# A minibinder against a bacterial DUF1643 protein

The starting design is a helical minibinder of 63 residues, and the model finds no confident way to seat it on its target, a bacterial DUF1643 domain-containing protein.

Target sequence: MDMALSIKNNILRKAKFSIDKKHRYELSRHWDLSKSDILFIMLNPSIANEDIDDPTIKRLISFTREFKHGGFFVANLFTYITPYSKTLDTSIGLTKLNLKTIKNLVNKVDEVIYAWGNSIKEPQELKNLVKNPKCFGKNLNGTPKHPLYLSSNSKLIKFR

Starting design: MDAEIAELIRQVFRFRDREGARKPAALAEMTDLLLRISYANDKGDDRAVREASEQLRRVLREN

The two are predicted to dock like this:
């Protein structure tokens, strides 16, 4: 994996990519390394990298500051970079490398938050790794809500 | 962003992963120095970037 690093606007910024840059395994934003961290598990990466915040990452920054953490990591169920989630080939999602990345991040953080939206129920591989996941809420089909359109007053609940 | 600054960020994250819980004061000092580097870099203040980077390297060596 290739690691890219940046500092901008007093935020330490990191992204880890496949060598061919078609996959993003990890993204992080940190403003206080002395405080606790959280992990968001999302559906798939979009355009965000070490320099660019997409609308979802901007929402995650805001929630993480409100929750009084010092930063967050993002991992994904699928690592292929696309802004169009409907074009995902779901057969290539939770690879050994992606699961290893998620496992390492779970061991680093105080909370794991599911936020991938309504398209996929919790995979068994993820259930094996995350014991006490939280979320912003559940959709009718039991999936975790995506953060993009949530109110700024949203709170975390237990996912299971 | 300079390769030197990127390497310093990498070293502080590595320190946090290995030593941060045992050395919270050192981690706090490294964090303050990284934020000083970020602030100076955003302003284009190359001298301040060099000075804070040199101090951060010293703190990393001493811990």
């Amino acid at each position: 994996m290739d690691m890219a690093l940046s500092i901008k606007n007093n935020i330490l910024r990191k992204a880890k990519f496949s060598i061919d840059k078609k996959h993003r395994y990890e993204l992080s934003r940190h403003w206080d390394l002395s405080k606790s961290d959280i992990l968001f598990i999302m559906l798939n990466p979009s355009i965000a990298n070490e320099d660019i915040d997409d609308p979802t990452i901007k929402r995650l920054i805001s929630f993480t500051r409100e929750f009084k953490h010092g930063g967050f990591f993002v991992a994904n169920l699928f690592t292929y970079i696309t802004p169009y989630s409907k074009t995902l080939d779901t057969s290539i999602g939770l690879t050994k490398l992606n699961l290893k990345t998620i496992k390492n991040l779970v061991n680093k953080v105080d909370e794991v938050i599911y936020a991938w939206g309504n398209s996929i129920k919790e995979p068994q591989e993820l259930k094996n790794l995350v014991k006490n996941p939280k979320c912003f809420g559940k959709n009718l089909n039991g999936t975790p809500k995506h953060p993009l359109y949530l109110s700024s007053n949203s709170k975390l609940i237990k996912f299971r | 962003m300079d390769a030197e600054i990127a390497e310093l960020i990498r070293q502080v994250f590595r320190f946090r992963d290995r030593e941060g819980a045992r050395k919270p004061a050192a981690l706090a000092e490294m964090t303050d120095l990284l934020l000083r580097i970020s602030y100076a870099n955003d302003k284009g203040d190359d001298r301040a970037v060099r000075e804070a980077s040199e101090q951060l390297r010293r703190v990393l060596r001493e811990n």

All structures and outcomes here come from a structural model, so they are plausible predictions that no experiment has checked. Each mutant is built on the working design, the best so far, and compared with it. Mutations always refer to the binder.

## The binder's first and second helices

What does D17E do in helix 1? Predicted binding stays about the same. Glutamate keeps the negative charge and adds reach, but neither version has a reliable pose, and the starting design stays.

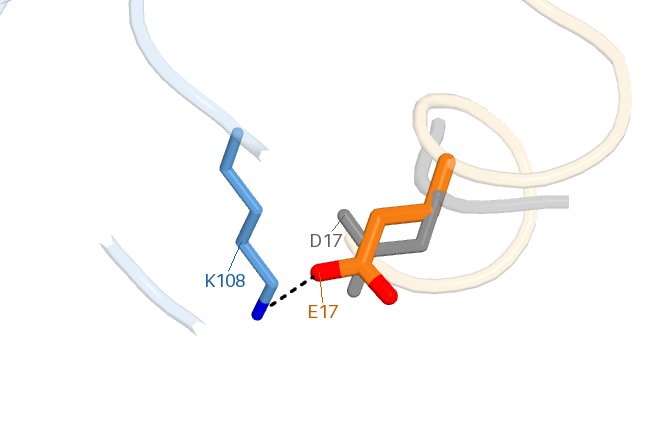
D17E near target Lys108, with the old side chain in gray, the new one in orange and target residues in blue. Only one of the repeated predictions is pictured each time, with dashes for its possible hydrogen bonds; the text follows the consensus of the predictions, so the two can differ.

How about an aromatic ring in helix 2, with L34Y? This mutant is predicted to bind worse. Tyrosine is bulkier and more polar than leucine, though without a settled pose no contact can be blamed.

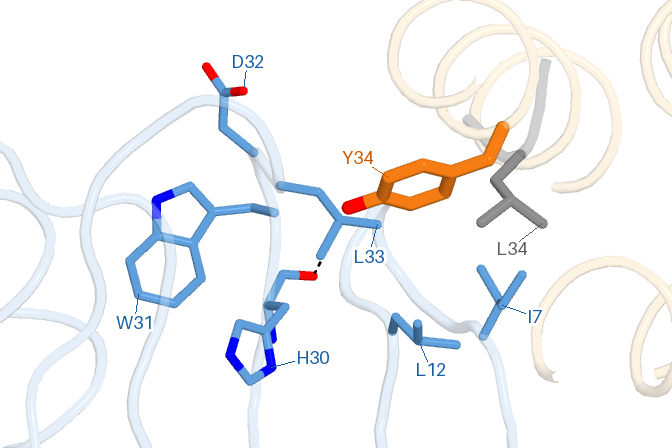
L34Y with target Ile7, Leu12 and His30 through Leu33.

Does the smaller side chain of L34V suit the position? It too is predicted to bind worse. Valine is hydrophobic, but shorter and less comfortable in a helix, and the placement remains uncertain.

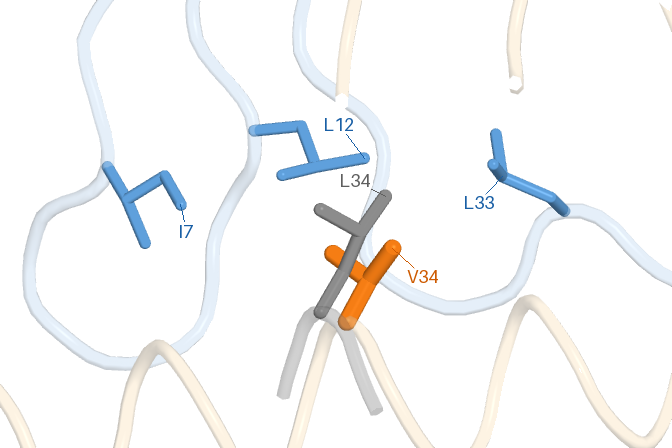
L34V with target Ile7, Leu12 and Leu33.

And a polar side chain, with L34N? Again the model predicts worse binding and no dependable pose. Leucine outperforms all three replacements, which suggests that its size and oily character both matter, so it stays.

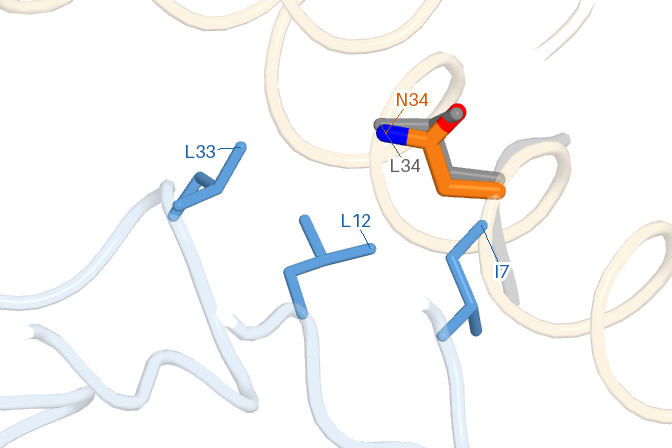
L34N with target Ile7, Leu12 and Leu33.

What if each helix takes an acid, with R16E/L27D? The pair is predicted to bind worse. One mutation reverses a charge and the other removes a hydrophobic side chain, but there are no trustworthy contacts to tell their effects apart.

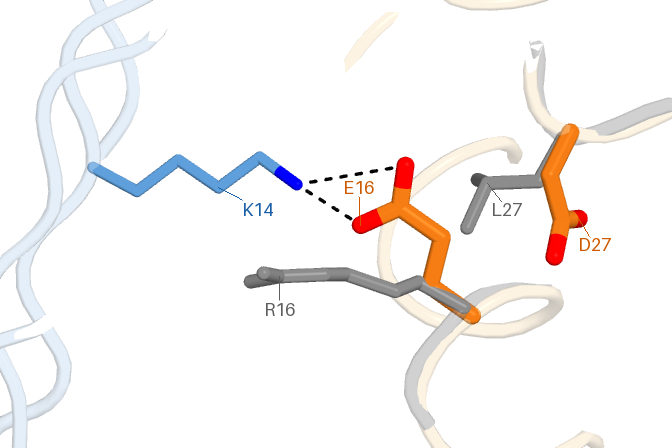
R16E/L27D with target Lys14, the old binder laid onto the new pose.

## The loop and the face of helix 1

What happens with K23P, in the loop between these helices? Predicted binding is far better, and this becomes the working design. The binder now has a confident pose, although Pro23 itself makes no steady contact with the target. Proline restricts the backbone, so it may hold the loop in a shape that presents the helices well.

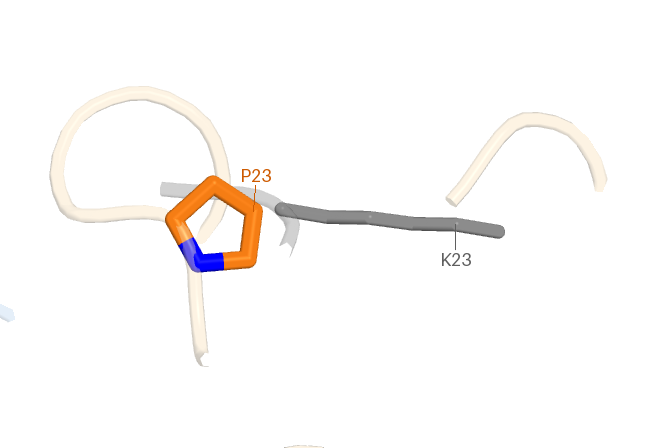
K23P, with no target residue close enough to draw.

Can helix 1 take a charge through F13E? The mutant is predicted to bind far worse. The binder's Phe13 rests against target Leu33, whereas Glu13 forms a salt bridge with target Lys14. Binder Ser38 gains a hydrogen bond to the backbone of target Ile7, and binder Asp17 stops packing against target Lys108. The new polar contacts apparently cannot repay the lost packing.

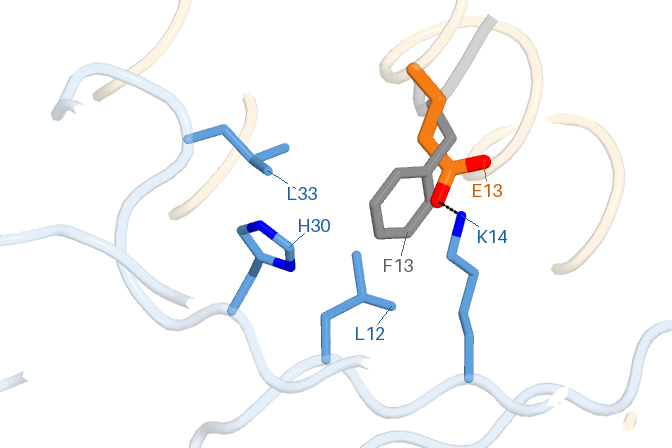
F13E with target Leu12, Lys14, His30 and Leu33.

What follows from R16E/D17Y, a turn further along? Binding is predicted to be far worse, and the confident pose disappears. In the working design, Arg16 lies against target Leu33 and pairs with target Asp37, while Asp17 pairs with target Lys108. The mutant puts an acid opposite an acid and takes away the lysine's partner; either could contribute.

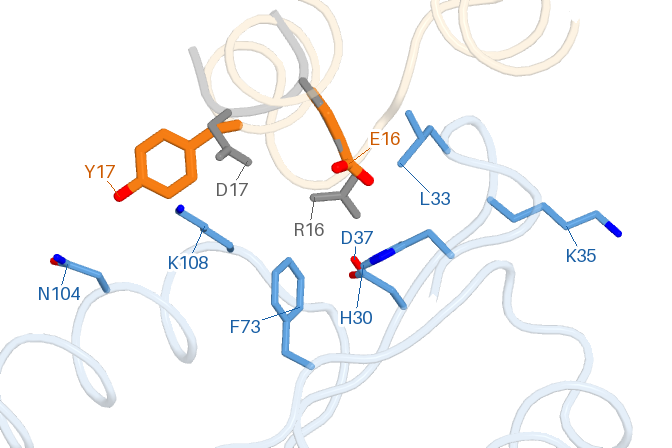
R16E/D17Y laid onto the earlier design's pose, with target residues including Leu33, Asp37 and Lys108.

How does I9V/R10F fare earlier in the helix? Predicted binding hardly moves, so the working design stands. Val9 covers target Leu5 and Ile7 as isoleucine does, and Phe10 takes over arginine's packing on target Met3 and Leu5. Binder Met1 also reaches target Ile7. Arg10 may therefore serve mainly through its long carbon stem.

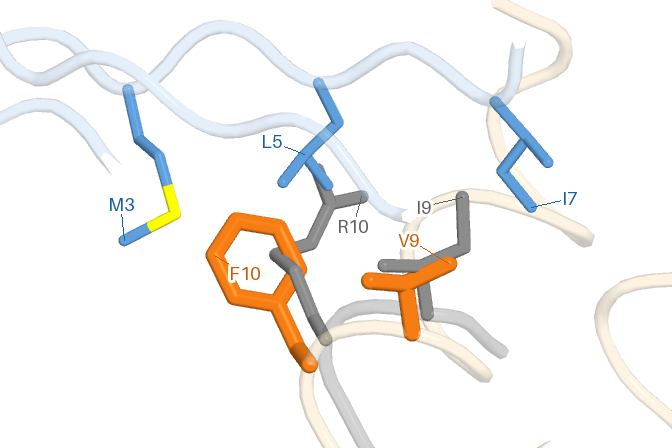
I9V/R10F with target Met3, Leu5 and Ile7.

What about I9Q/R16H? This mutant is predicted to bind better and becomes the working design. Gln9 keeps the packing on target Leu5 and Ile7 and adds hydrogen bonds to the backbone of target Ser6 and Arg13. His16 still touches target Leu33, adds target His30, and trades the salt bridge with target Asp37 for a hydrogen bond. Binder Phe13 moves from target Leu33 to Leu5, Leu12 and Lys14. Glutamine's amide is well suited to exposed strand backbone, but the gain belongs to the pair.

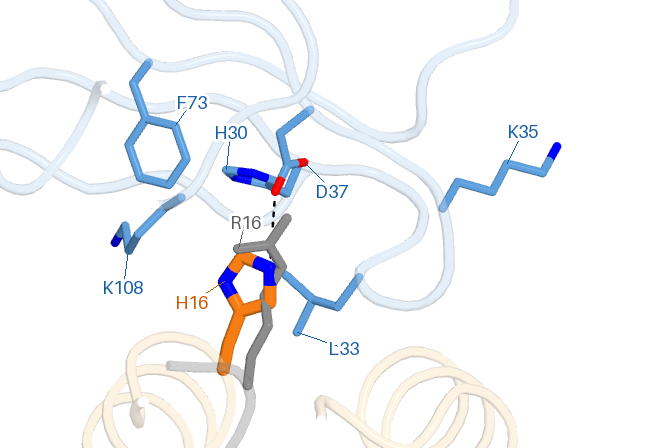
R16H with target residues including His30, Leu33 and Asp37.

## Around target Ser34, Asp37 and Lys108

Does the loop accept P24S? The prediction is far worse binding, and Pro24 stays. Proline and serine both only graze target Ser34, but binder Arg22 loses its hydrogen bond to the backbone of target Lys108. A looser loop could explain that indirect loss.

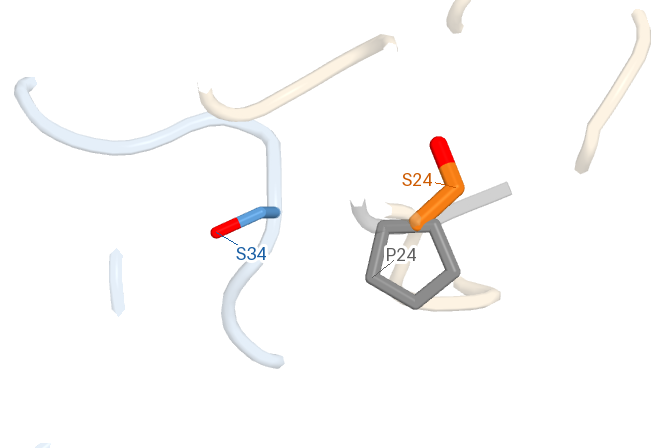
P24S with target Ser34.

What does swapping an acid for its amide do, in D17N? It is predicted to bind far worse, with no reliable pose left. The binder's Asp17 bridges target Lys14 and Lys108 in the working design. Asparagine has nearly the same shape and no charge, so the charge seems to be what counts.

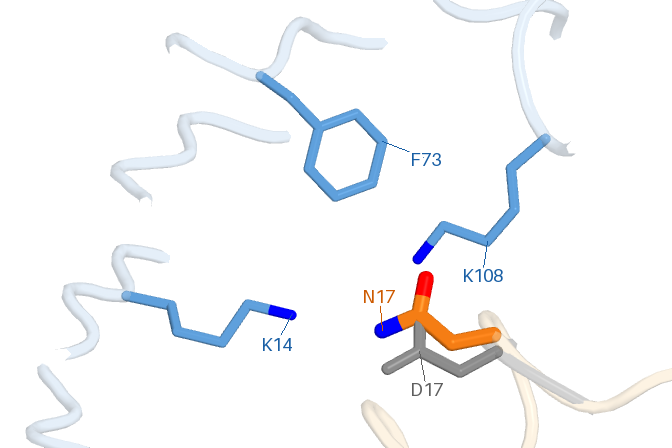
D17N laid onto the earlier design's pose, with target Lys14, Phe73 and Lys108.

Where does H16K lead? It leads to better predicted binding, and Lys16 is carried forward. Lysine gives up histidine's contact with target His30, keeps target Leu33 and restores a salt bridge to target Asp37. Binder Phe13 returns to target Leu33 and leaves Leu12, Pro23 settles against target Ser34, and Arg22 loses its backbone hydrogen bond. A full positive charge on a flexible stem plausibly suits an acid beside a hydrophobic patch.

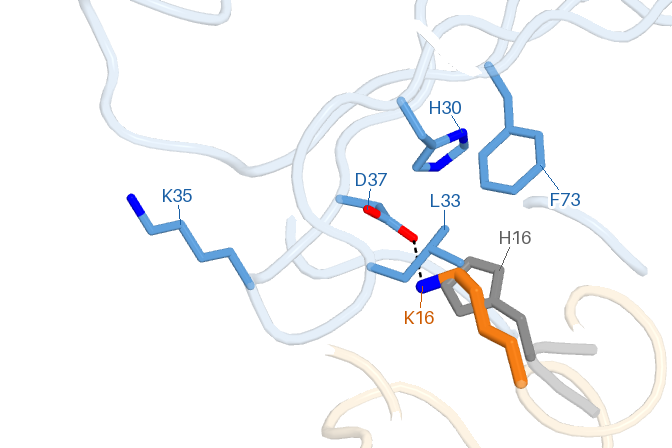
H16K with target residues including His30, Leu33 and Asp37.

## The target's strands and the binder's loop

What comes of Q9R/R10A? The model predicts far worse binding and a shifted pose, so both are dropped. Arg9 keeps target Leu5 and the hydrogen bond to target Arg13, but trades target Ile7 for Leu12, loses the bond to Ser6 and sits near the like charge of Lys14. Ala10 no longer holds target Met3 and Leu5. Binder Phe13 slips from target Leu5 and Lys14 to His30, and new contacts from binder Lys16 and Leu35 do not appear to compensate. Repulsion and lost packing are both candidates.

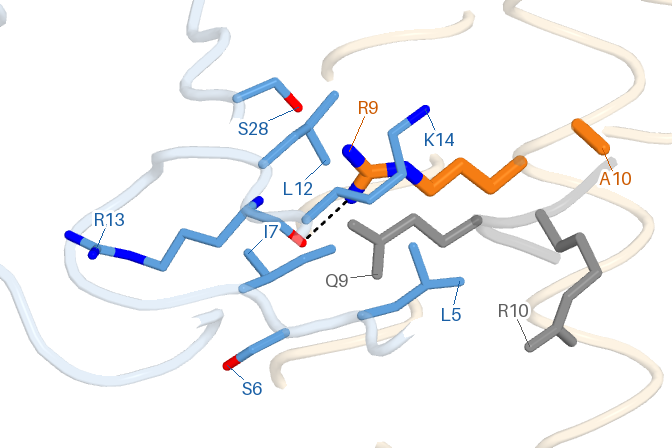
Q9R/R10A with target residues including Leu5, Ser6, Ile7, Arg13 and Lys14.

How does A21G/S38Y, spanning the loop and helix 2, compare? It is predicted to bind far worse. Ala21 brushes target Lys108 and Asp110, while glycine makes no steady contact. Tyr38 extends serine's packing on target Ile7 to Leu5, but binder Gln9 and Phe13 both lose that leucine, and Gln9 loses its bond to target Ser6. The ring may crowd out its neighbours, or glycine may slacken the loop.

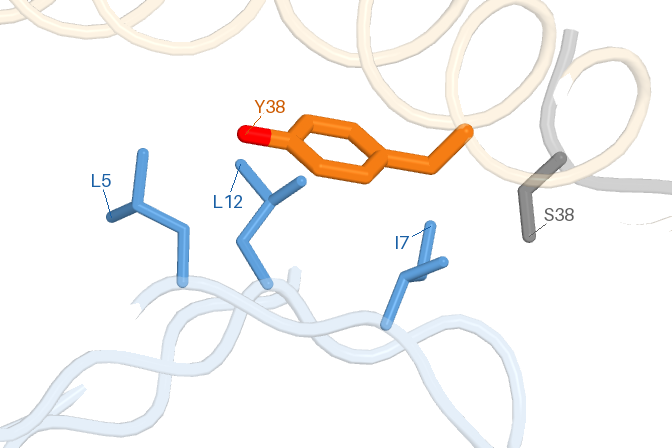
S38Y with target Leu5, Ile7 and Leu12.

What if P24S comes with a helix 3 mutation, as P24S/D46P? Predicted binding is about unchanged, and the working design stays. Position 24 still only skims target Ser34, position 46 has no steady target contact in either form, and binder Pro23 lets go of Ser34. Why is this milder than P24S alone? The working design has already lost the Arg22 hydrogen bond, or D46P may compensate; the contacts cannot settle it.

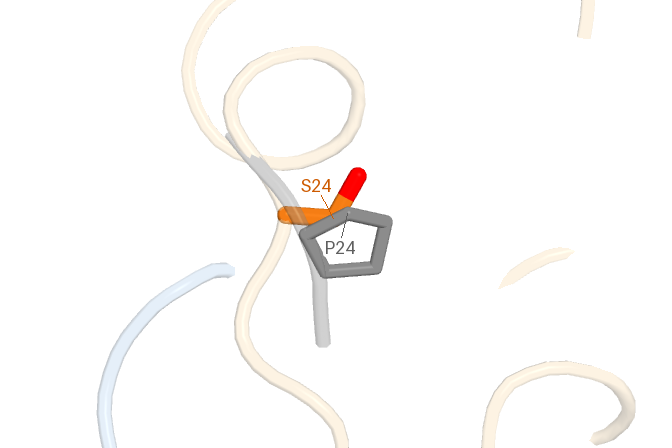
P24S, with no target residue close enough to draw.

Is there room for Q9W/A28S? Far worse binding is predicted. Trp9 spreads across target Leu5, Ser6, Ile7, Leu12 and Arg13 but forfeits glutamine's backbone hydrogen bonds. Binder Phe13 again leaves target Leu5 and Lys14 for His30, and binder Leu34 loses target Ile7. Ser28, like alanine, only grazes target Asp32 and Ser34. Tryptophan is the likelier cause, though it is not tested alone.

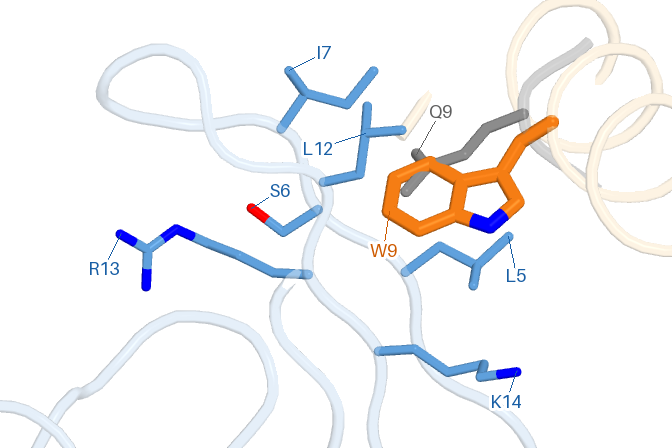
Q9W with target Leu5, Ser6, Ile7, Leu12, Arg13 and Lys14.

Can a flexible hydrophobe stand in for the ring, with F13M? This mutant is predicted to bind worse, and Phe13 stays. Phenylalanine spans target Leu5, Lys14 and Leu33, while methionine keeps only Leu33. Taken with F13E, this suggests that the position needs both hydrophobicity and breadth.

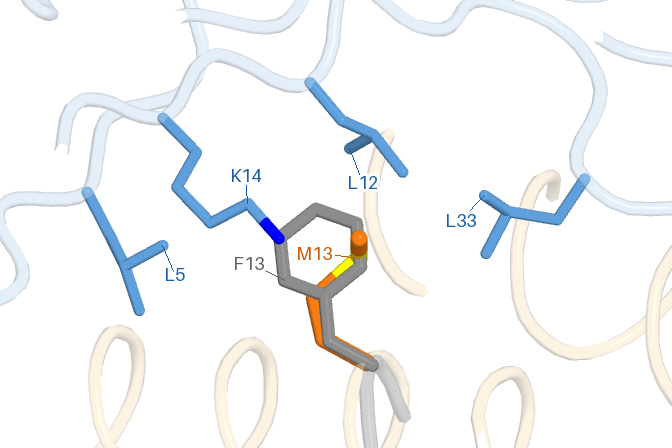
F13M with target Leu5, Leu12, Lys14 and Leu33.

## What the target wants

The best design carries I9Q/R16K/K23P. It has a confident interface and is predicted to bind far better than the start.

Final design: MDAEIAELQRQVFRFKDREGARPPAALAEMTDLLLRISYANDKGDDRAVREASEQLRRVLREN

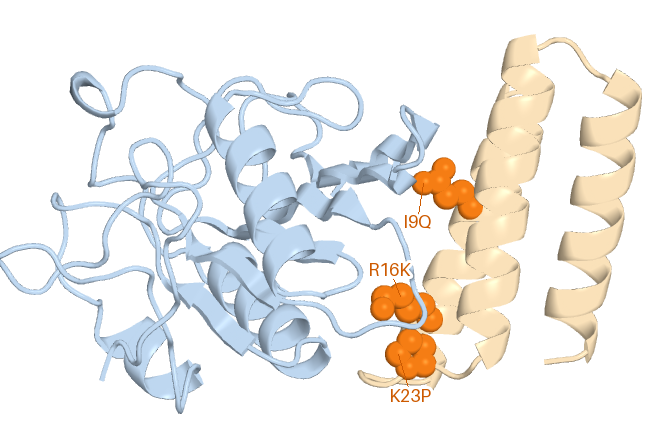
The whole final complex, with the target in pale blue, the binder in pale orange and side chains that differ from the start as orange spheres.

The predictions favor a binder that covers the target's hydrophobic patch and matches the charges at its edge. On binder helix 1, that means an aromatic Phe13 across target Leu5, Lys14 and Leu33, and a sizeable side chain at position 10 over target Met3 and Leu5. Gln9 both packs and hydrogen-bonds to target backbone. Position 16 does best with lysine facing target Asp37, and position 17 with an acid facing target Lys108.

On binder helix 2, Leu34 covers target Ile7 and Leu12, and the small Ser38 sits on Ile7. Leu27 rests on target Leu33 and Ser34, Thr31 bonds to the backbone of target Leu33, and Leu35 meets target Asn10, though none of these is tested alone. In the loop, the predictions strongly favor Pro23, probably for its stiffness, and keeping Pro24 is the safer choice.

The predictions argue against replacing Phe13 or Leu34 and against neutralizing Asp17. On the weaker evidence of paired mutations, they also disfavor an acid at position 16 and bulky side chains at positions 9 and 38, where a new contact can cost the neighbours theirs.